The target is a NifB/NifX family molybdenum-iron cluster-binding protein from Sporomusaceae.

Target sequence: MARKVAIASSDGVFINQHFGRAQQFQIYALDAQLQKFVLEEVRQTQGICSQQQHQPSLLSEKVAALSDCQMVLASRIGPGAADALLERGIEPYVVADFIEDALEKIAVFWQRQRRFFS

Starting nanobody, numbered sequentially along the chain: DVQLVESGGGLVQPGGSLRLSCAASGRTFSKRTMGWFRQAPGKEREFVVAILSDGSTYDAVSLEGRFTISRDNAKNTVYLQINSLRPEDTAVYYCASINPLLLLGYSDANGLNYWGQGTLVTVSS

Predicted structure:
């Protein structure tokens, strides 16, 4: 199964978007041979404005649109959104960095996780 | 909302062992990354060990594997087994629910990290 990361970015360079307001996500998939993330698509999502933040169906639809991803990176993620992501098996991470640098760190971090069987 | 309560701290002799417990609340406990941090007097809080939702673990290299984390999702509880205790292990130990990228220097501006109140471990002599 390809491991995928969704990144909330308006420019495809920096992780600069709040999860709820993001209208697009950069979807990266880990290439097992290269041990590097490769951009797979730019996925469009509905932005949730402040007046709609209390509408669970809009949040649920946004989370469901990312259900093939193991992680979501955004510059901000509210606690309700974080819980919704976790319930779908998607790990929410607050990151303000260049996408390339963040993905390099995630790749290294995933290598350390694979050292253990339990 | 996550609430964390540590227990099991106390006075131990060098070379001894100790098991700390962390009772956690929240409906997503089994899906959260849980970890242990410690803070010795006059020092900054430092990372000890973490366990991810899939059961994999990540530990501080400087602690040479003397610290083992485990979790019991049925009891919403996280454990820290500390072996071969040394006087420099004296610290307040904190249970935390964390964004594991915090360990790589990222900040958590929106409050996704949750901390317990801590339990004191003292290694005498």
């Amino acid at each position: 199964m390809a491991r995928k990361v969704a990144i909330a970015s308006s420019d495809g360079v920096f992780i600069n978007q709040h999860f709820g307001r993001a209208q697009q996500f950069q979807i990266y998939a880990l290439d097992a041979q290269l041990q590097k993330f490769v951009l797979e698509e730019v996925r469009q999502t509905q932005g949730i404005c402040s007046q709609q933040q209390h509408q669970p169906s809009l949040l649920s639809e946004k989370v469901a649109a990312l259900s093939d991803c193991q992680m979501v990176l955004a510059s901000r993620i509210g606690p309700g959104a974080a819980d919704a992501l976790l319930e779908r098996g998607i790990e929410p991470y607050v990151v303000a960095d260049f996408i390339e640098d963040a993905l390099e760190k995630i790749a290294v971090f995933w290598q350390r996780q694979r050292r253990f069987f339990s | 909302d996550v609430q964390l309560v540590e227990s099991g701290g106390g006075l131990v002799q060098p070379g001894g062992s100790l098991r700390l417990s962390c009772a956690a609340s929240g409906r997503t406990f089994s899906k959260r990354t849980m970890g242990w941090f410690r803070q010795a007097p006059g020092k900054e809080r430092e990372f000890v060990v973490a366990i991810l939702s899939d059961g994999s673990t990540y530990d501080a290299v400087s602690l040479e594997g003397r610290f083992t984390i485990s979790r019991d999702n049925a009891k919403n509880t996280v454990y820290l087994q500390i072996n071969s205790l040394r006087p420099e292990d004296t610290a307040v130990y904190y249970c935390a629910s964390i964004n594991p990228l915090l360990l790589l220097g990222y900040s958590d501006a929106n409050g996704l990290n949750y901390w317990g109140q801590g339990t004191l471990v003292t290694v005498s002599s």

All structures and binding outcomes here are computed predictions, not measurements.

Is it favourable to change the nanobody's aspartate 54 to leucine, serine 56 to aspartate, tyrosine 58 to phenylalanine and leucine 104 to asparagine? In CDR2, Asp54 and Ser56 graze the target's Gln113, and Tyr58 rests on its Arg112. Leu104, in CDR3, packs against the target's Lys105 and Phe109.

Result: Predicted to be unfavourable. The variant has no reliable pose. Polar asparagine may suit the greasy Phe109 surface poorly, but the changes cannot be judged separately.

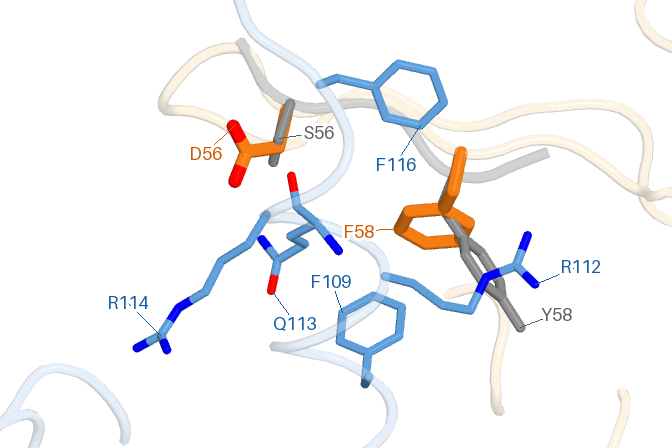
Tyrosine 58 to phenylalanine and serine 56 to aspartate, overlaid on the earlier pose near the target's Arg112 and Gln113, with old side chains gray, new ones orange and target residues blue. Each close-up shows one of several predicted models, with close polar atoms joined by dashes; the text counts only contacts that most of the models share.

Does changing isoleucine 98 to leucine improve binding over the starting design? This CDR3 residue has no consistent contact with the target.

Result: No, predicted binding declines. The complex becomes uncertain, and contacts do not explain why. Isoleucine's branching close to the backbone may help shape the loop.

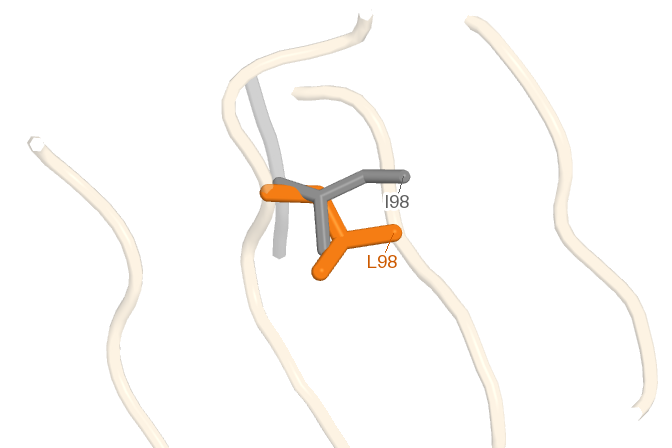
Isoleucine 98 to leucine, with no target residue close enough to draw.

What is the likely effect of changing leucine 52 to valine, tyrosine 58 to isoleucine, aspartate 59 to asparagine and leucine 112 to threonine? In CDR2, Leu52 lies against the target's Phe109 and Gln113, Tyr58 meets its Arg112, and Asp59 brushes its Arg115. CDR3's Leu112 sits on the target's Ala82 and Val94.

Result: Likely a loss in predicted binding. No clear binding mode emerges. One possible cause is that threonine is too short and polar to cover the patch under Leu112.

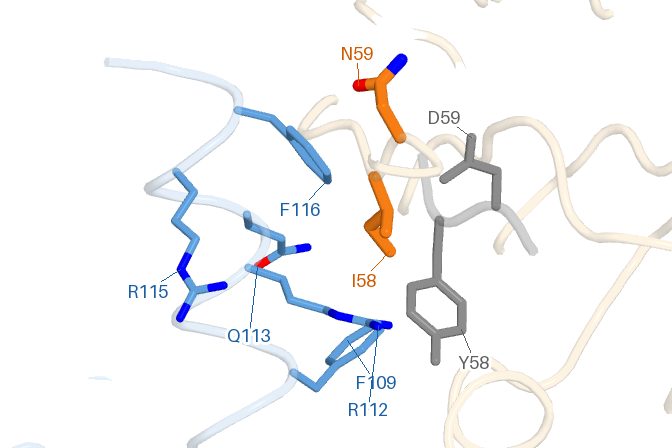
Tyrosine 58 to isoleucine and aspartate 59 to asparagine, near the target's Phe109, Arg112 and Arg115.

How does changing aspartate 108 to asparagine compare with the starting design? This CDR3 residue only skims the target's Val94.

Result: It is predicted to underperform. Removing the charge while keeping the size leaves the pose uncertain, which so faint a contact does not explain.

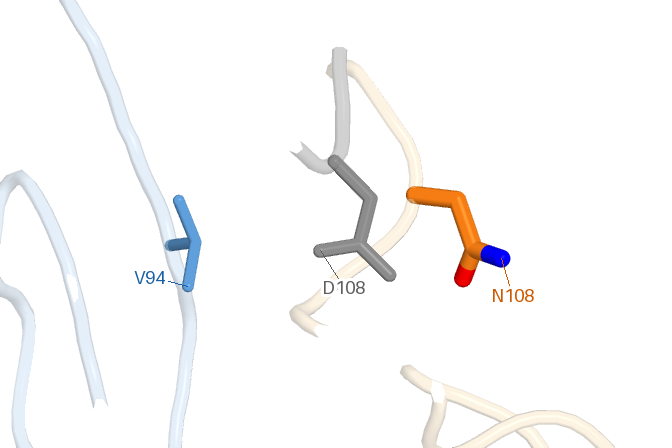
Aspartate 108 to asparagine, beside the target's Val94.

Is it harmful or helpful to change threonine 28 to valine, arginine 32 to histidine, tyrosine 106 to tryptophan and tyrosine 114 to tryptophan? In CDR1, Thr28 touches the target's Leu86 and Glu87, while Arg32 lies on Leu86 and forms a salt bridge with its Asp83. In CDR3, Tyr106 packs against the target's Val95, Asp97 and Lys105, hydrogen bonding to the latter two, and Tyr114 grazes its Pro79.

Result: Harmful, by prediction. No dependable pose appears. Histidine is shorter than arginine and mostly uncharged, and tryptophan lacks tyrosine's hydroxyl, so lost polar pairings may be responsible.

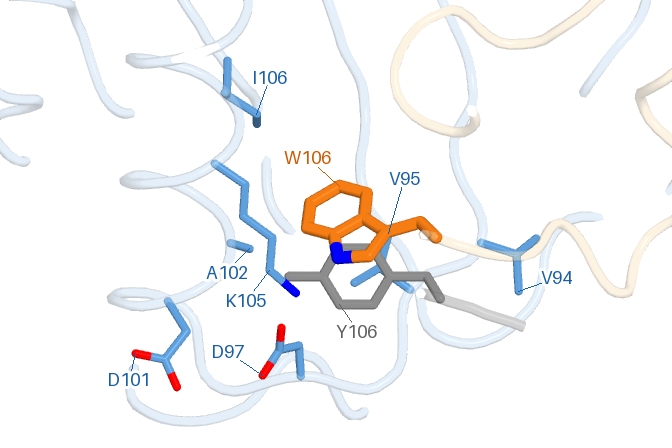
Tyrosine 106 to tryptophan, among the target's Val95, Asp97 and Lys105.

What should we expect from changing serine 53 to alanine, tyrosine 58 to aspartate, leucine 101 to valine and alanine 109 to valine? CDR2's Ser53 hydrogen bonds to the target's Glu91, and Tyr58 leans on its Arg112. In CDR3, Leu101 contacts the target's Tyr93 and Ile106, while Ala109 has no steady partner.

Result: Predicted binding improves, and this becomes the best design so far. Asp58 forms a salt bridge with the target's Arg112, and Val101 settles on its Tyr93 and Val95. Ala53 and Val109 make no lasting contact, but the nanobody's Thr33 now hydrogen bonds to Glu91. The nanobody's Pro100 trades the target's Phe109 for Glu91, Leu103 picks up Phe109, and Asn99 leaves Tyr93. The charge pair or the reseated loop could explain the gain.

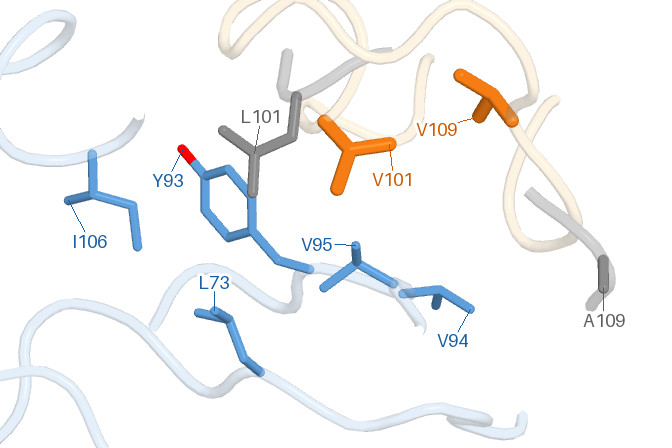
Leucine 101 to valine and alanine 109 to valine, with the target's Tyr93, Val94, Val95 and Ile106.

On this new background, is it favourable to change threonine 33 to aspartate, asparagine 99 to aspartate, leucine 104 to alanine and tyrosine 106 to serine? Thr33 bonds to the target's Glu91, and CDR3's Asn99 hydrogen bonds to the backbone of its Val94. Leu104 now covers the target's Tyr93, Lys105, Ile106 and Phe109, and Tyr106 retains its packing and its bond to Asp97.

Result: Strongly unfavourable in the prediction. The nanobody finds no settled position. Alanine and serine strip away much of the packing surface, and Asp33 may repel the target's Glu91.

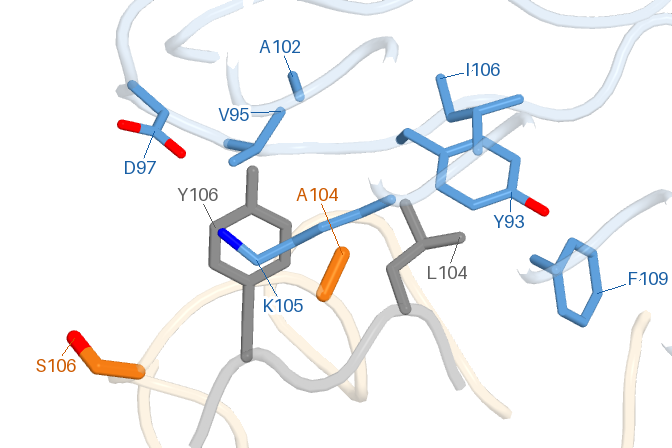
Leucine 104 to alanine and tyrosine 106 to serine, overlaid on the earlier pose near the target's Tyr93, Asp97, Lys105 and Phe109.

Does changing only leucine 104 to isoleucine improve on the best design so far? The leucine nestles among the target's Tyr93, Lys105, Ile106 and Phe109.

Result: No, predicted binding is on a par, and leucine stays. Ile104 loses the target's Ile106 but keeps the rest, while the nanobody's Val101 slips off Val95. The site seems to tolerate a hydrophobic side chain of the same size.

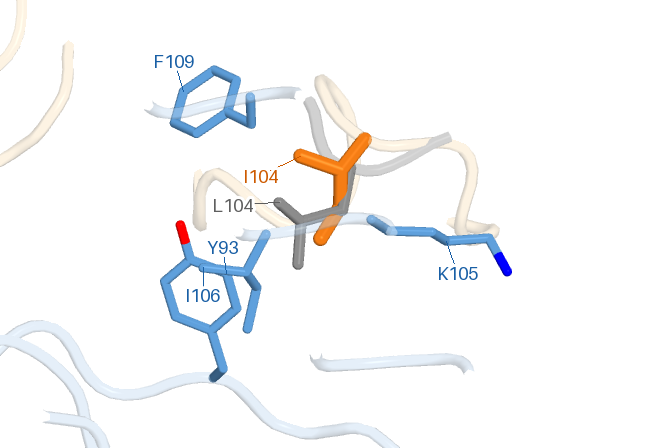
Leucine 104 to isoleucine, against the target's Tyr93, Lys105, Ile106 and Phe109.

What is the likely effect of changing aspartate 54 to glutamate, glycine 55 to proline, proline 100 to serine and leucine 112 to glutamine? Asp54 brushes the target's Phe116, and neighbouring Gly55 has no regular contact. Pro100 rests on the target's Glu91 and Tyr93, and Leu112 on its Ala82, Pro92 and Val94.

Result: Likely a large loss in predicted binding. The complex cannot be modelled with confidence. Adding and removing prolines may reshape CDR2 and CDR3, while glutamine brings a polar group to a nonpolar patch.

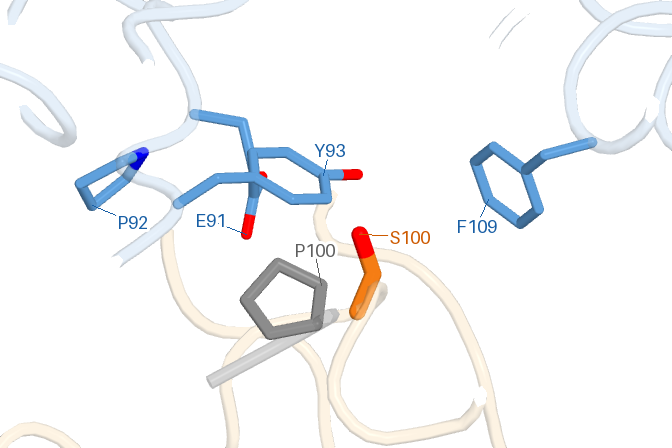
Proline 100 to serine, overlaid on the earlier pose near the target's Glu91, Pro92 and Tyr93.

How does the design fare on changing leucine 52 to glutamate, leucine 103 to lysine, tyrosine 106 to glutamate and tyrosine 114 to isoleucine? Both leucines touch the target's Phe109, and Leu103 also has a hydrogen bond to its Arg112 involving the backbone. Tyr106 sits on the target's Val95, Asp97 and Lys105, and Tyr114 skims its Pro79.

Result: It is predicted to fall far short of the best design so far. No convincing pose remains. Charged groups are probably poor cover for Phe109, and Glu106 could repel the target's Asp97.

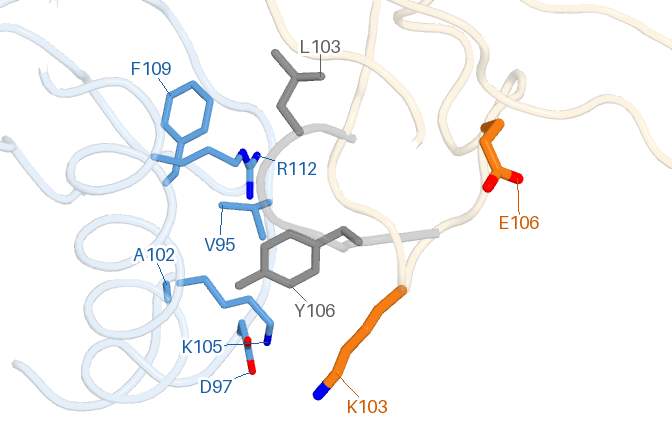
Tyrosine 106 to glutamate and leucine 103 to lysine, overlaid on the earlier pose near the target's Asp97, Lys105, Phe109 and Arg112.

Is it harmful or helpful to change lysine 31 to glycine, arginine 32 to lysine, leucine 104 to phenylalanine and leucine 112 to isoleucine? CDR1's Lys31 and Arg32 both lie on the target's Leu86, with Arg32 also bridging to its Asp83. Leu104 occupies the target's Tyr93 and Phe109 patch, and Leu112 its Ala82, Pro92 and Val94 patch.

Result: Predicted to be very harmful. The placement becomes unreliable. Glycine leaves no side chain to cover Leu86, and phenylalanine may crowd its site, though neither is tested alone.

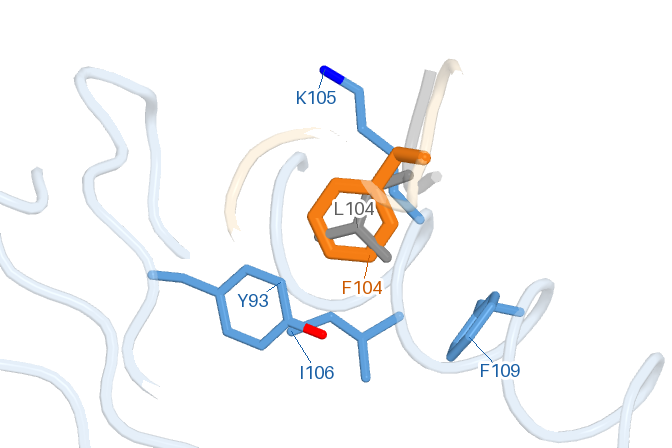
Leucine 104 to phenylalanine, beside the target's Tyr93, Lys105, Ile106 and Phe109.

What should we expect from changing threonine 28 to isoleucine, serine 56 to glycine, leucine 103 to isoleucine and leucine 104 to isoleucine? Thr28 touches the target's Asp83 and Glu87, while Ser56 hydrogen bonds to its Gln113 and meets its Phe116. Both leucines pack against the target's Phe109.

Result: Predicted binding is badly impaired, with no trustworthy pose. Ile104 was neutral alone, so the other changes or the combination are implicated. Ile28 would put a greasy group beside acidic residues, and adjacent isoleucines may strain CDR3.

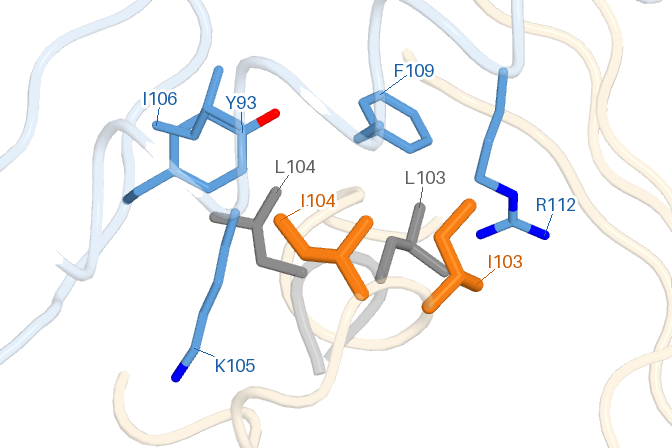
Leucines 103 and 104 to isoleucine, near the target's Tyr93, Ile106, Phe109 and Arg112.

Is changing leucine 102 to isoleucine favourable? It sits between CDR3 residues that touch the target but has no stable contact itself.

Result: Predicted to be favourable, making this the best design so far. Ile102 has no stable contact either, so the interface offers no direct explanation. Its branching might steady the loop.

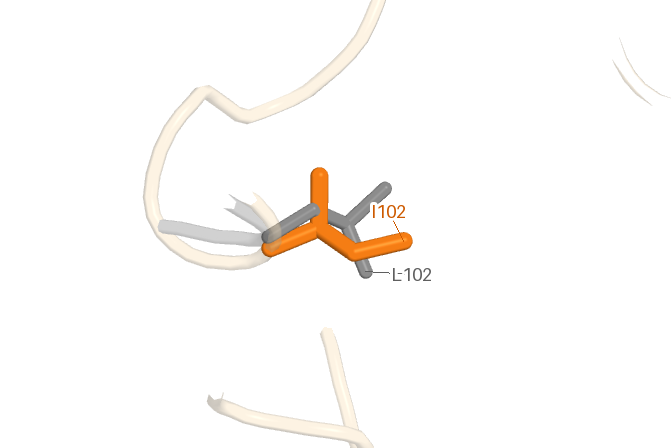
Leucine 102 to isoleucine, with no target residue within drawing range.

With Ile102 in place, does changing lysine 31 to threonine improve binding? The lysine packs against the target's Leu86.

Result: No, predicted binding declines. Thr31 only grazes the target's Asp83 and Leu86. The nanobody's Arg27 loses its salt bridge to Glu87, and Thr28 lifts off Asp83 and Leu86, although Asp58 gains contact with the target's Phe109. Threonine seems too short to keep CDR1 seated on this helix.

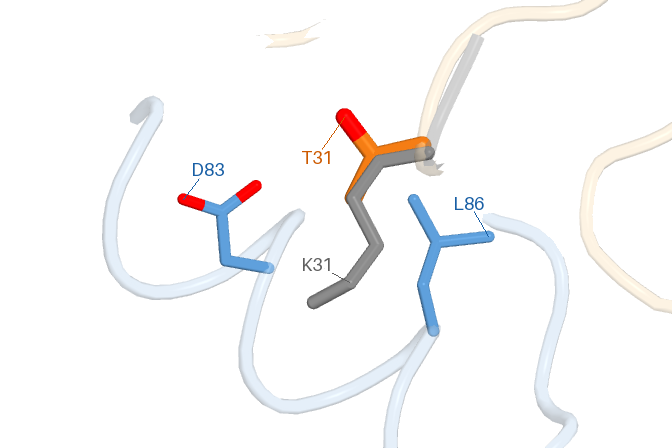
Lysine 31 to threonine near the target's Asp83 and Leu86, with the old binder overlaid on the new pose.

What is the likely effect of changing serine 56 to glutamine, threonine 57 to arginine, valine 101 to threonine and leucine 104 to tyrosine? Ser56 bonds to the target's Gln113, and Thr57 has no consistent partner. Val101 sits on the target's Tyr93 and Val95, and Leu104 among its Tyr93, Lys105, Ile106 and Phe109.

Result: Likely a steep loss in predicted binding. No well-defined complex emerges. Thr101 adds a hydroxyl to a hydrophobic contact, and tyrosine may be too bulky at 104.

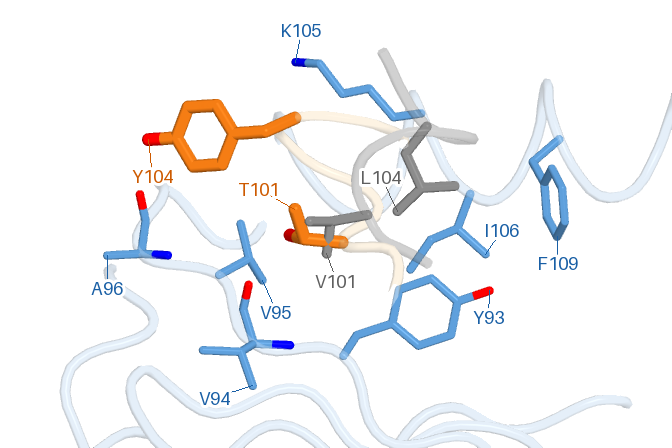
Leucine 104 to tyrosine and valine 101 to threonine, overlaid on the earlier pose near the target's Tyr93, Val95, Ile106 and Phe109.

How does the design fare on changing lysine 31 to leucine, leucine 52 to serine, aspartate 58 back to tyrosine and leucine 112 to methionine? Lys31 rests on the target's Leu86, Leu52 on its Phe109, and Leu112 on its Ala82, Pro92 and Val94. Asp58 pairs with the target's Arg112.

Result: It is predicted to outperform the best design so far, and the changes are kept. Leu31 and Met112 preserve their predecessors' contacts. Ser52 lets go of the target's Phe109, but Tyr58 now packs there, giving up the salt bridge. The nanobody's Arg27 gains contact with the target's Asp83, while Ser56 and Leu103 lose their hydrogen bonds. Better hydrophobic fit may outweigh those losses, though no single change can take the credit.

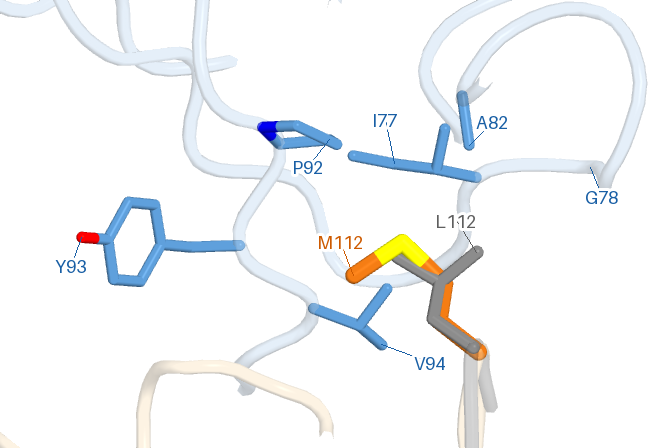
Leucine 112 to methionine, near the target's Ala82, Pro92 and Val94.

This variant is the best overall, predicted to bind far better than the start, with moderate confidence in its interface. It carries Leu31, Ser52, Ala53, Val101, Ile102, Val109 and Met112.

Final sequence: DVQLVESGGGLVQPGGSLRLSCAASGRTFSLRTMGWFRQAPGKEREFVVAISADGSTYDAVSLEGRFTISRDNAKNTVYLQINSLRPEDTAVYYCASINPVILLGYSDVNGMNYWGQGTLVTVSS

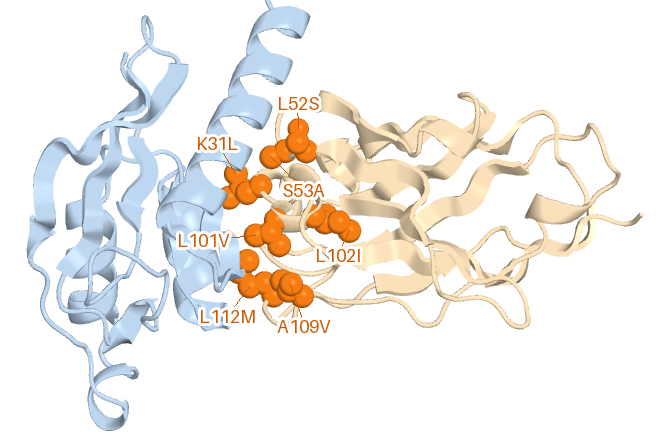
The final complex, with the target pale blue, the nanobody pale orange and side chains that differ from the start as orange spheres.

The predictions favour a largely hydrophobic CDR3 laid over the target's Glu91 to Val95 strand and the neighbouring helices. In the nanobody, that means Pro100 and Val101 on the target's Tyr93, leucines at 103 and 104 on its Phe109, and methionine or leucine at 112 on its Ala82, Pro92 and Val94. Tyr58 can add cover on Phe109.

The favoured polar anchors are Asn99 for the target's Val94 backbone, Tyr106 for its Asp97, and Arg27, Thr28 and Arg32 for its acidic Asp83 and Glu87. Position 31 appears to need enough nonpolar reach to meet the target's Leu86.

The predictions argue against polar or charged replacements on the hydrophobic CDR3 contacts, small or aromatic residues at 104, and replacing Arg32 or Tyr106, although that evidence comes from combined changes. Single changes favour keeping Ile98 and Asp108 and choosing Ile102, so even residues with little or no target contact deserve care.